Target, polyphosphate polymerase domain-containing protein (possibly one domain of it): MQQVARQEKKYLTDVASATRLRGRLRHVLHEDEHGGADGYRVRSLYFDTVNDRDYEEKFAGTDPRRKVRLRIYDPHAEKALLEMKQTSGEHQLKRSLELSRNEAKRLITGDLSWMPRRPEPFAAEMYGVIQMHGYRPKAIVEYRRRAFVARELKTRITFDSDIRAT
Starting binder, a nanobody, with both chains numbered sequentially as shown: QVQLQESGGGLVQPGGSLRLSCAASGSISRFSQMGWYRQAPGKQRELVAAIFSSGLKIYADSVKGRFTISRDNAKNTVYLQMNSLKPEDTAVYYCTALSYYSTNGYWGQGTQVTVSS

Structure prediction before any mutation:
Amino acid sequence: MQQVARQEKKYLTDVASATRLRGRLRHVLHEDEHGGADGYRVRSLYFDTVNDRDYEEKFAGTDPRRKVRLRIYDPHAEKALLEMKQTSGEHQLKRSLELSRNEAKRLITGDLSWMPRRPEPFAAEMYGVIQMHGYRPKAIVEYRRRAFVARELKTRITFDSDIRAT
Amino acid sequence: QVQLQESGGGLVQPGGSLRLSCAASGSISRFSQMGWYRQAPGKQRELVAAIFSSGLKIYADSVKGRFTISRDNAKNTVYLQMNSLKPEDTAVYYCTALSYYSTNGYWGQGTQVTVSS
Repeated sequence: MQQVARQEKKYLTDVASATRLRGRLRHVLHEDEHGGADGYRVRSLYFDTVNDRDYEEKFAGTDPRRKVRLRIYDPHAEKALLEMKQTSGEHQLKRSLELSRNEAKRLITGDLSWMPRRPEPFAAEMYGVIQMHGYRPKAIVEYRRRAFVARELKTRITFDSDIRAT
Repeated sequence: QVQLQESGGGLVQPGGSLRLSCAASGSISRFSQMGWYRQAPGKQRELVAAIFSSGLKIYADSVKGRFTISRDNAKNTVYLQMNSLKPEDTAVYYCTALSYYSTNGYWGQGTQVTVSS
């Protein structure tokens, strides 16, 4: 189980501006070696409730907001990450659970029976959240990511391009 | 900082019953989940039961129908009623709590349950 508490800010930019900024960042930050020279592909299956509850909580001003997704960085990977992001203003908490390919497949088809068997309390939390709110697969989003990190490990800047959704 | 203290463990014969209690040093309404895990010697820790702030309860398959989790918010205590105990239920039982937006969970020190004739 992995937990991250951080601030996150997102910016939309064009290709030319992103290219210039990446060029400058290479001189001052360390590029994440997880992907090759062209970055790495990120594919995520997003879940939402039958009644779009995450959307309605945002509109009602209810805080915190919640996103649930299953993320794969490599189509040949034997593992996937089940993630829950919770935000309050500019602050977010990201918690993740590493799933085997079998567990991911069962999750996608709505079979959650394996989750209570995991030793991590976060697995039971995810089971409860999915069951209570009726989360189901809604959309696949793919993009290419390049990431730069400060050597102090407190700052991460990413460039996400070629964004596709289904 | 919240402290969790388990009690109610002990030695019991097969078919017997025990009730475990987990007293928290503060309000349990702040937790999204409270629960019980157990670990037998040489085995991986496993979920026994959890109760969520919503009232949802989950149980491991091996204890369904025999164990019941409940809570008393006024006493800041979570209970595990264990009926029809089997030798396979022998383990150290740990109380757990997970807050809504914390990076950390809380664990008690554990209480021994031994089911033996």
Every structure and every binding outcome below was computed, not measured in a laboratory.

## Step 1: Gln33Leu

Problem: Residue 33 of the binder lies in CDR1, the first of its three variable loops. Is predicted binding to the target impaired by Gln33Leu?

Solution: Not at all; it is predicted to be enhanced, and the variant becomes the incumbent, the design that the next replacement starts from. In the starting design, the Gln33 side chain hydrogen-bonds to the backbone of the target's Pro121 and to the target's Glu125. Leu33 gives up both bonds and packs against the target's Ala124 and Glu125 instead. Elsewhere, the binder's Leu56 gains contact with the target's Met132, while Thr103 loses the target's Leu93. A likely reason for the gain is that a nonpolar side chain suits the nonpolar surface of Ala124 better than an amide does.

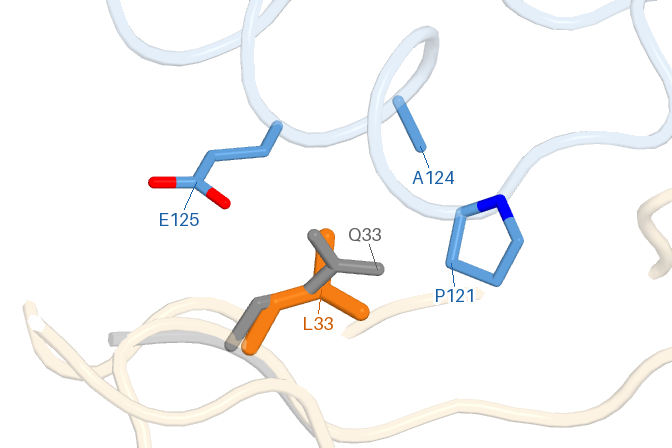
Close-up of Gln33Leu, with the old side chain in gray, the new one in orange and the target's Pro121, Ala124 and Glu125 in blue. The close-ups each come from a single predicted structure, whose polar contacts are dashed; the discussion ignores those that don't recur across predictions.

## Step 2: Ser32Glu

Problem: Next door in CDR1 is Ser32. Rate Ser32Glu as a modification to the binder's predicted binding.

Solution: Harmful, most likely, and by a large margin; the incumbent stays. Ser32 makes only slight contact with the target's Glu125. With Glu32 in its place, the modelling no longer settles on a dependable arrangement of the two proteins, so there are no new contacts to read. The probable problem is charge: the replacement sets a second negative side chain close to the target's negative Glu125, and like charges repel.

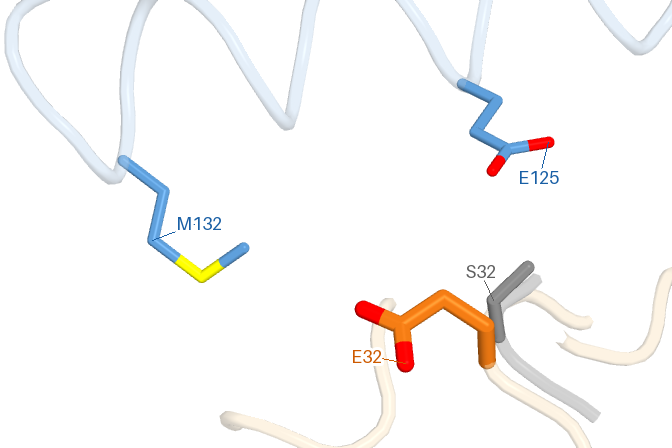
Close-up of Ser32Glu with the target's Glu125 and Met132.

## Step 3: Leu33Asn

Problem: Return to position 33 in CDR1, now a leucine. Is the Leu33Asn variant a poorer binder of the target than the incumbent?

Solution: Yes, a far poorer binder by prediction, so Leu33 is kept. Leu33 packs against the target's Ala124 and Glu125, and the model of the Asn33 variant gives no reliable placement on the target. Asparagine is polar, so it probably cannot replace leucine's nonpolar packing. It is also shorter than the original glutamine, which may be why it does not recover that residue's hydrogen bonds either.

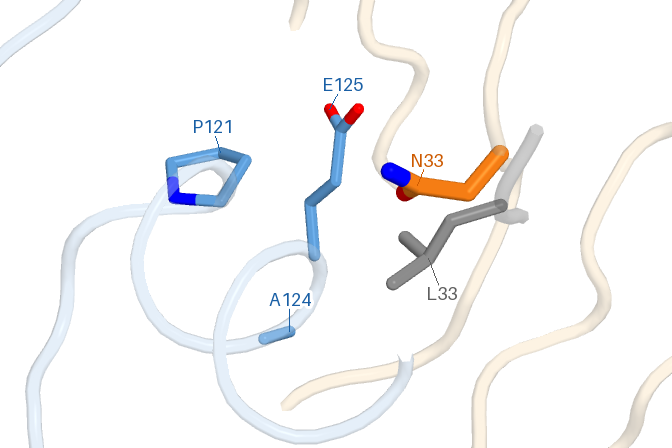
Close-up of Leu33Asn with the target's Pro121, Ala124 and Glu125.

## Step 4: Tyr101Ser and Thr103Ser

Problem: Two replacements arrive together in CDR3, the third variable loop. Is predicted binding impaired by Tyr101Ser plus Thr103Ser?

Solution: No, it is predicted to be preserved, at about the same level; the incumbent is not replaced. Tyr101 packs against the target's Pro64 and Gln86, whereas Ser101 only grazes the target's Leu93. Thr103 packs on the target's Gln3 and also hydrogen-bonds to it through its own backbone; Ser103 packs on the target's Arg95 instead. Losing a large aromatic side chain costs little here, which suggests that Tyr101's contacts contribute little to this design.

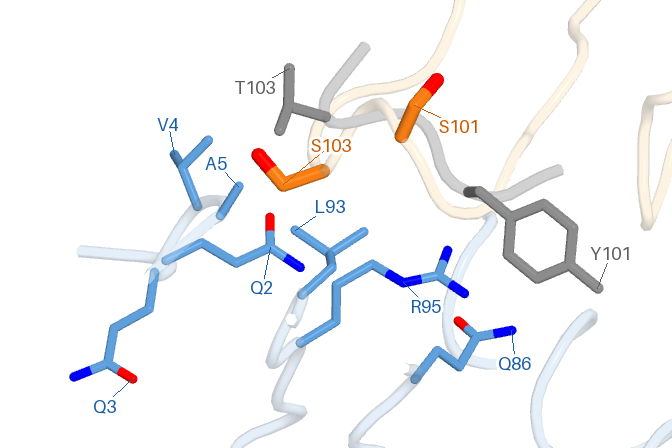
Close-up of Tyr101Ser and Thr103Ser with the target's Gln2, Gln3, Val4, Ala5, Gln86, Leu93 and Arg95.

## Step 5: Ser32Thr and Tyr101Ala

Problem: One replacement is in CDR1 and the other in CDR3. Rate Ser32Thr with Tyr101Ala as a modification to the binder's predicted binding.

Solution: Neutral, most likely; the incumbent remains. Thr32 forms a hydrogen bond to the target's Glu125, which Ser32 had only brushed. Ala101 keeps no lasting contact with the target, so Tyr101's packing on Pro64 and Gln86 is gone, and the binder's Phe52 also loses the target's Ala124. The new bond may offset the losses, but the pair cannot be separated. What the result does show is that threonine at 32 can be accommodated: it keeps the hydroxyl group and adds no charge.

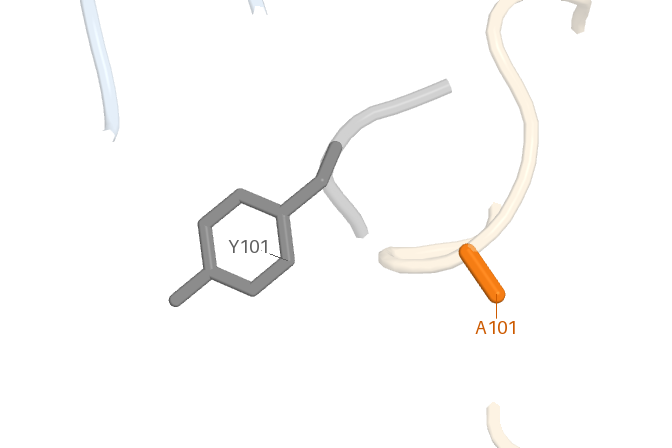
Close-up of Tyr101Ala, with the old binder laid onto the new pose; no target residue is close enough to be drawn.

## Step 6: Ser32Thr and Leu98Tyr

Problem: Ser32Thr now comes with a replacement at Leu98, in CDR3. Is this double variant a poorer binder of the target than the incumbent?

Solution: Yes, predicted to be a far poorer one, and it is dropped. Leu98 packs against the target's Pro121 and Glu125, and Ser32 lightly touches Glu125. With both replaced, the model finds no trustworthy binding arrangement. Thr32 was tolerated in the previous step, so suspicion falls on Tyr98, though no variant tests it alone. Tyrosine is bulkier than leucine and carries a polar hydroxyl, and either feature could upset a snug nonpolar contact.

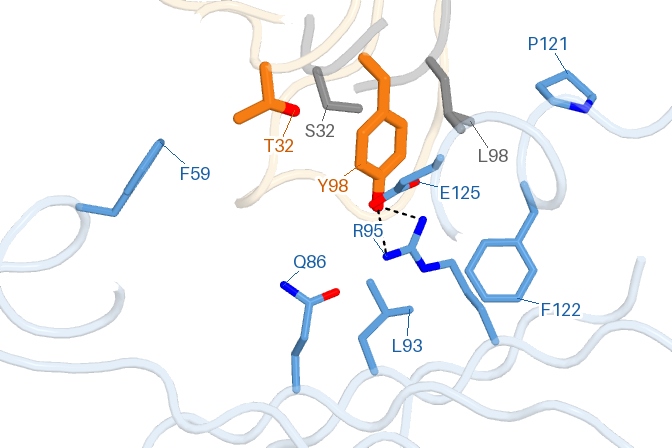
Close-up of Ser32Thr and Leu98Tyr with the target's Phe59, Gln86, Leu93, Arg95, Pro121, Phe122 and Glu125.

## Step 7: Tyr101Val

Problem: Position 101 in CDR3 is changed alone. Is predicted binding impaired by Tyr101Val?

Solution: No, it is predicted to be preserved, and the incumbent carries on unchanged. Tyr101's packing on the target's Pro64 and Gln86 gives way to Val101 packing on the target's Leu93. The binder's Phe52 loses Ala124 at the same time. One modest nonpolar contact seems to make up for another, in keeping with the tolerance already seen here for serine and alanine.

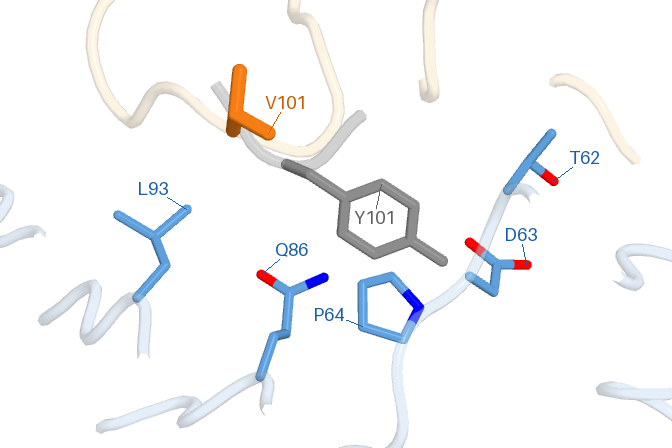
Close-up of Tyr101Val with the target's Thr62, Asp63, Pro64, Gln86 and Leu93.

## Step 8: Ile58Met and Leu98Trp

Problem: Ile58 lies in CDR2, the second variable loop, and Leu98 in CDR3. Rate Ile58Met with Leu98Trp as a modification to the binder's predicted binding.

Solution: Harmful, most likely, and severely so; neither replacement is carried forward. Ile58 packs against the target's Ala124 and Tyr127, and Leu98 against its Pro121 and Glu125. The double variant has no dependable modelled pose. Tryptophan is much larger than leucine and may not fit the same space, but the methionine could share the blame, and this step cannot divide it.

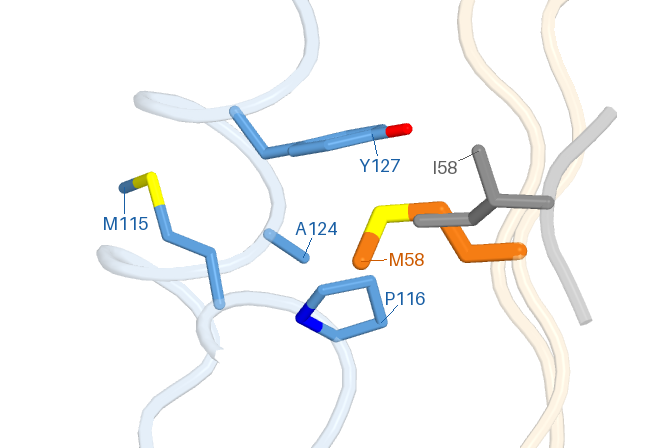
Close-up of Ile58Met with the target's Met115, Pro116, Ala124 and Tyr127.

## Step 9: Ser32Asp and Ile58Leu

Problem: CDR1 and CDR2 change together. Is the variant with Ser32Asp and Ile58Leu a poorer binder of the target than the incumbent?

Solution: Yes, a far poorer binder by prediction, and the incumbent holds. Ser32's light touch on the target's Glu125 and Ile58's packing on Ala124 and Tyr127 are both lost from view, because the modelling gives no confident arrangement. Asp32 brings a negative charge close to Glu125, as Glu32 did, so repulsion is a reasonable suspect. The part played by Leu58 stays open.

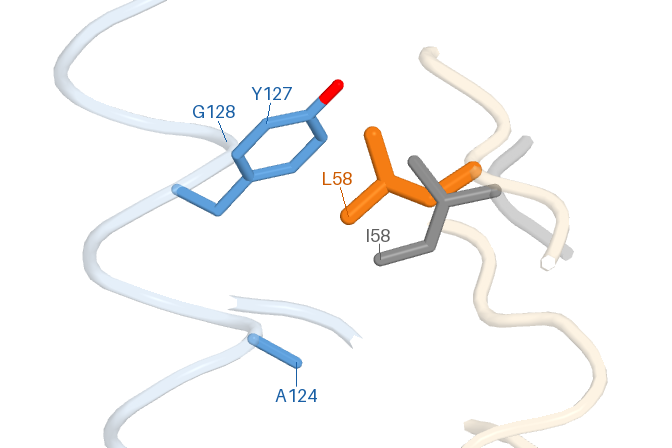
Close-up of Ile58Leu with the target's Ala124, Tyr127 and Gly128.

## Step 10: Leu98Phe and Ser102Arg

Problem: Both replacements fall in CDR3. Is predicted binding impaired by Leu98Phe plus Ser102Arg?

Solution: Yes, heavily impaired according to the prediction, so both are discarded. Leu98 packs on the target's Pro121 and Glu125, while Ser102 makes slight contact with its Gln3, Leu93 and Arg95. No reliable pose survives the change. There are two candidate causes: phenylalanine is bulkier than leucine, and Arg102 would put a positive charge near the target's positive Arg95. Nothing here isolates either.

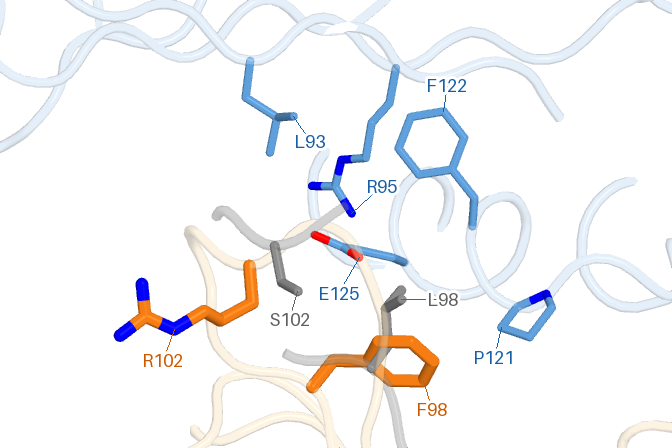
Close-up of Leu98Phe and Ser102Arg with the target's Leu93, Arg95, Pro121, Phe122 and Glu125.

## Step 11: Ser99Arg and Tyr101Thr

Problem: CDR3 takes two more replacements. Rate Ser99Arg with Tyr101Thr as a modification to the binder's predicted binding.

Solution: Beneficial, most likely; this variant becomes the incumbent. Arg99 touches the target's Arg95 only lightly, just as Ser99 did. Tyr101 gives up the target's Pro64 and Gln86, and Thr101 packs on Leu93 and hydrogen-bonds to Gln3 through its backbone. The whole pose shifts. The binder's Leu47 gains a backbone-to-backbone hydrogen bond with the target's Pro116 and packing on Ala124, and the backbone of Tyr100 now bonds to Arg95. In exchange, Tyr37 loses Pro121 and Phe52 loses Ala124. The new contacts around the shifted loop may account for the gain, but the credit cannot be assigned to one replacement.

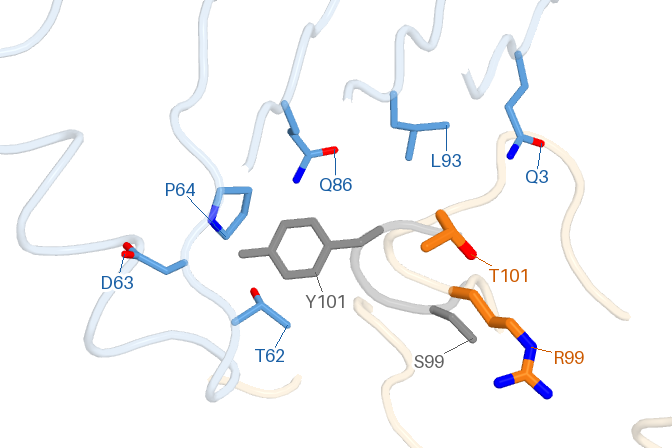
Close-up of Ser99Arg and Tyr101Thr with the target's Gln3, Thr62, Asp63, Pro64, Gln86 and Leu93.

## Step 12: Ser32Thr and Leu33Arg

Problem: Two neighbors in CDR1 change in the new incumbent. Is the variant with Ser32Thr and Leu33Arg a poorer binder of the target?

Solution: Yes, much poorer by prediction, and the incumbent is kept. Ser32 now hydrogen-bonds to the target's Glu125, and Leu33 packs on Ala124 and Glu125. The double variant yields no dependable pose. Thr32 was accepted in an earlier incumbent, which makes Arg33 the likelier culprit. A charged side chain is a poor match for nonpolar Ala124, and the nearby negative Glu125 evidently does not rescue it.

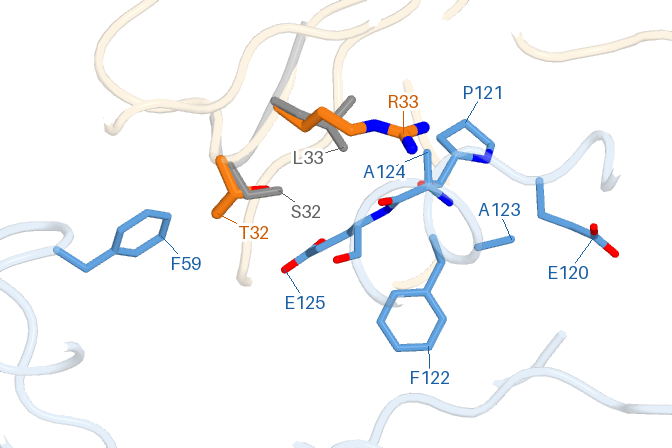
Close-up of Ser32Thr and Leu33Arg, the variant laid onto the earlier design's pose, with the target's Phe59, Glu120, Pro121, Phe122, Ala123, Ala124 and Glu125.

## Step 13: Leu98Thr and Thr101Ser

Problem: Two CDR3 side chains change. Is predicted binding impaired by Leu98Thr plus Thr101Ser?

Solution: Yes, strongly impaired by prediction; the incumbent stands. Leu98 packs against the target's Pro121, Phe122 and Glu125, and Thr101 packs on Leu93 while its backbone bonds to Gln3. The model loses any confident placement once both are replaced. Threonine is smaller and more polar than leucine, so it probably fills the space beside Pro121 and Phe122 poorly, though Ser101 may contribute.

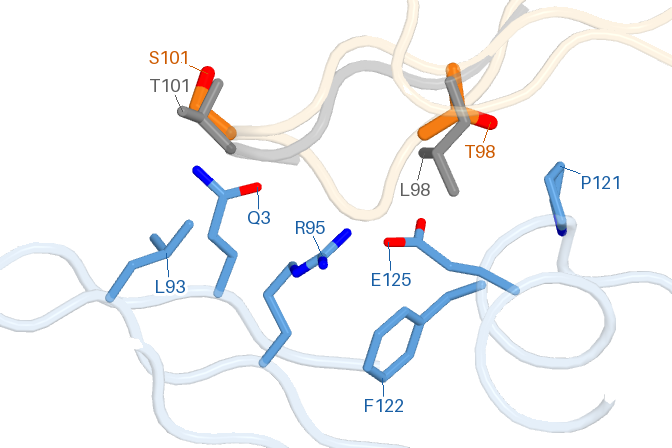
Close-up of Leu98Thr and Thr101Ser with the target's Gln3, Leu93, Arg95, Pro121, Phe122 and Glu125.

## Step 14: Ser53Asp and Leu56Ser

Problem: Both replacements sit in CDR2. Rate Ser53Asp with Leu56Ser as a modification to the binder's predicted binding.

Solution: Beneficial, most likely, and the pair is carried forward in a new incumbent. Residue 53 has no lasting contact with the target either as serine or as aspartate. Position 56 packs on the target's Met132 before and after, despite the smaller side chain. Nearby, Phe52 gains contact with Met132, while Tyr37 loses Pro119. Phe52's extra nonpolar contact may help, but the contacts do not fully explain the improvement or show which replacement matters.

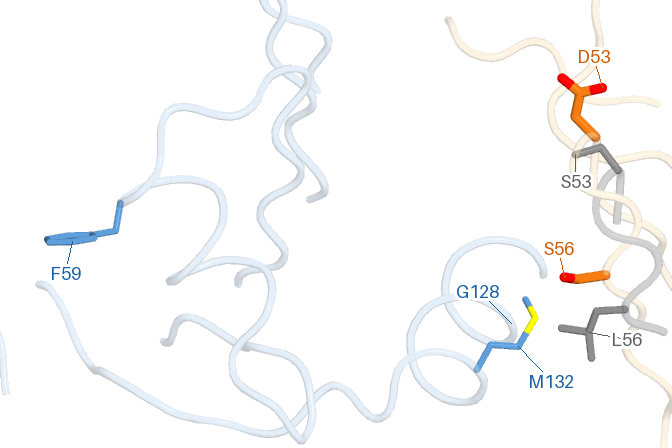
Close-up of Ser53Asp and Leu56Ser with the target's Phe59, Gly128 and Met132.

## Step 15: Thr101Ser and Thr103Ser

Problem: Two CDR3 threonines are trimmed to serines. Is the resulting variant a poorer binder of the target than the incumbent?

Solution: Yes, a poorer binder by prediction, though without the collapse seen in some other steps; the threonines stay. Thr101 packs on the target's Leu93, which Ser101 merely grazes along with Arg95. Thr103 does more: its side chain hydrogen-bonds to the backbone of Met1, it packs on Gln3, Arg95 and Phe122, and its backbone pairs with that of Phe122. Ser103 retains only packing on Phe122, and the binder's Leu98 loses Phe122. Serine lacks threonine's methyl group, which probably weakens the packing. Ser103 was tolerated in step 4, but that was in an earlier pose where Thr103 made fewer contacts.

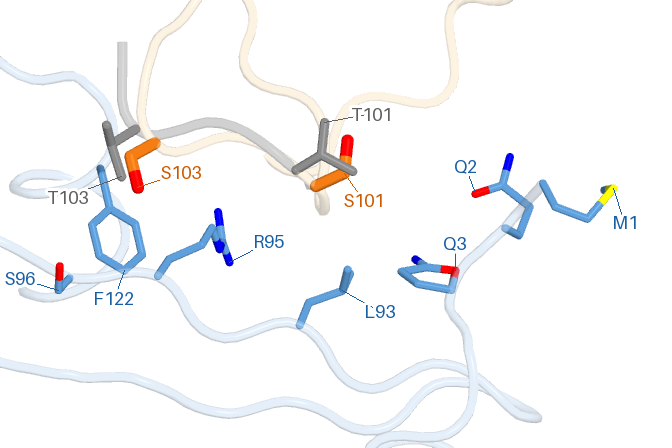
Close-up of Thr101Ser and Thr103Ser with the target's Met1, Gln2, Gln3, Leu93, Arg95, Ser96 and Phe122.

## Step 16: Ile58Gln and Thr101Gln

Problem: Glutamine enters CDR2 and CDR3 at once. Is predicted binding impaired by Ile58Gln plus Thr101Gln?

Solution: Yes, severely impaired by prediction, and the incumbent is unchanged. Ile58 packs on the target's Ala124 and Gly128; Gln58 packs on Tyr127 instead. Thr101's packing on Leu93 is replaced by a hydrogen bond from Gln101's backbone to Gln3. Both positions trade nonpolar contact for a longer, more polar side chain, a plausible cause, but their shares cannot be told apart.

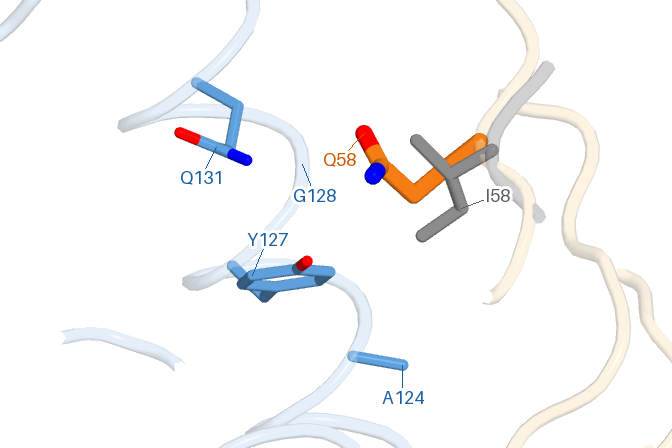
Close-up of Ile58Gln with the target's Ala124, Tyr127, Gly128 and Gln131.

## The best design

The overall best is the variant from step 14. It carries Gln33Leu, Ser53Asp, Leu56Ser, Ser99Arg and Tyr101Thr, and is predicted to bind far better than the starting design, with moderate confidence in its modelled interface.

Final binder: QVQLQESGGGLVQPGGSLRLSCAASGSISRFSLMGWYRQAPGKQRELVAAIFDSGSKIYADSVKGRFTISRDNAKNTVYLQMNSLKPEDTAVYYCTALRYTSTNGYWGQGTQVTVSS

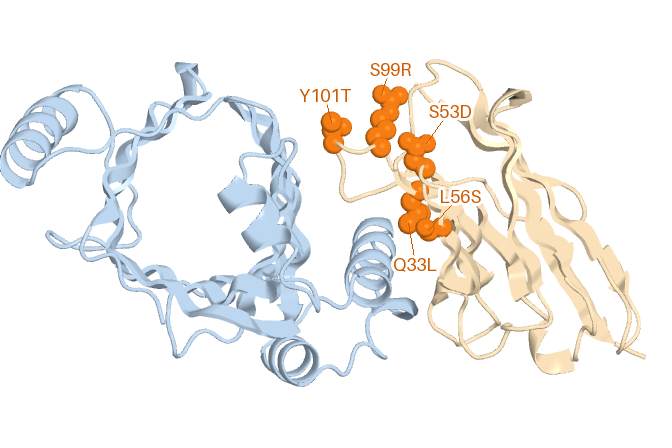
The whole final complex, with the target in pale blue, the binder in pale orange and the side chains that differ from the start as orange spheres.

## What this target wants from a binder

The predictions favor a nonpolar center facing the target's Pro121, Phe122, Ala124 and Gly128. At position 33, leucine is preferred to glutamine; asparagine alone is strongly disfavored, and arginine fails in a pair. Leucine at 98 looks important: tyrosine, tryptophan, phenylalanine and threonine all coincide with severe losses, though always alongside another replacement. Isoleucine at 58 looks similar, since methionine, leucine and glutamine also fail, again only in pairs.

Beside the target's Glu125, position 32 favors a small, uncharged hydroxyl side chain. Serine serves well and threonine can be tolerated, but acidic residues are best avoided: glutamate fails alone and aspartate fails in a pair.

Around the target's Gln3, Leu93, Arg95 and Phe122, the final pose favors threonine at 101 and 103. Position 101 was permissive in the earlier pose, so its needs depend on how the loop sits. Arginine at 99, aspartate at 53 and serine at 56 belong to improved designs, but their individual value is unproven. Position 102 is best left as serine until arginine there is tested alone.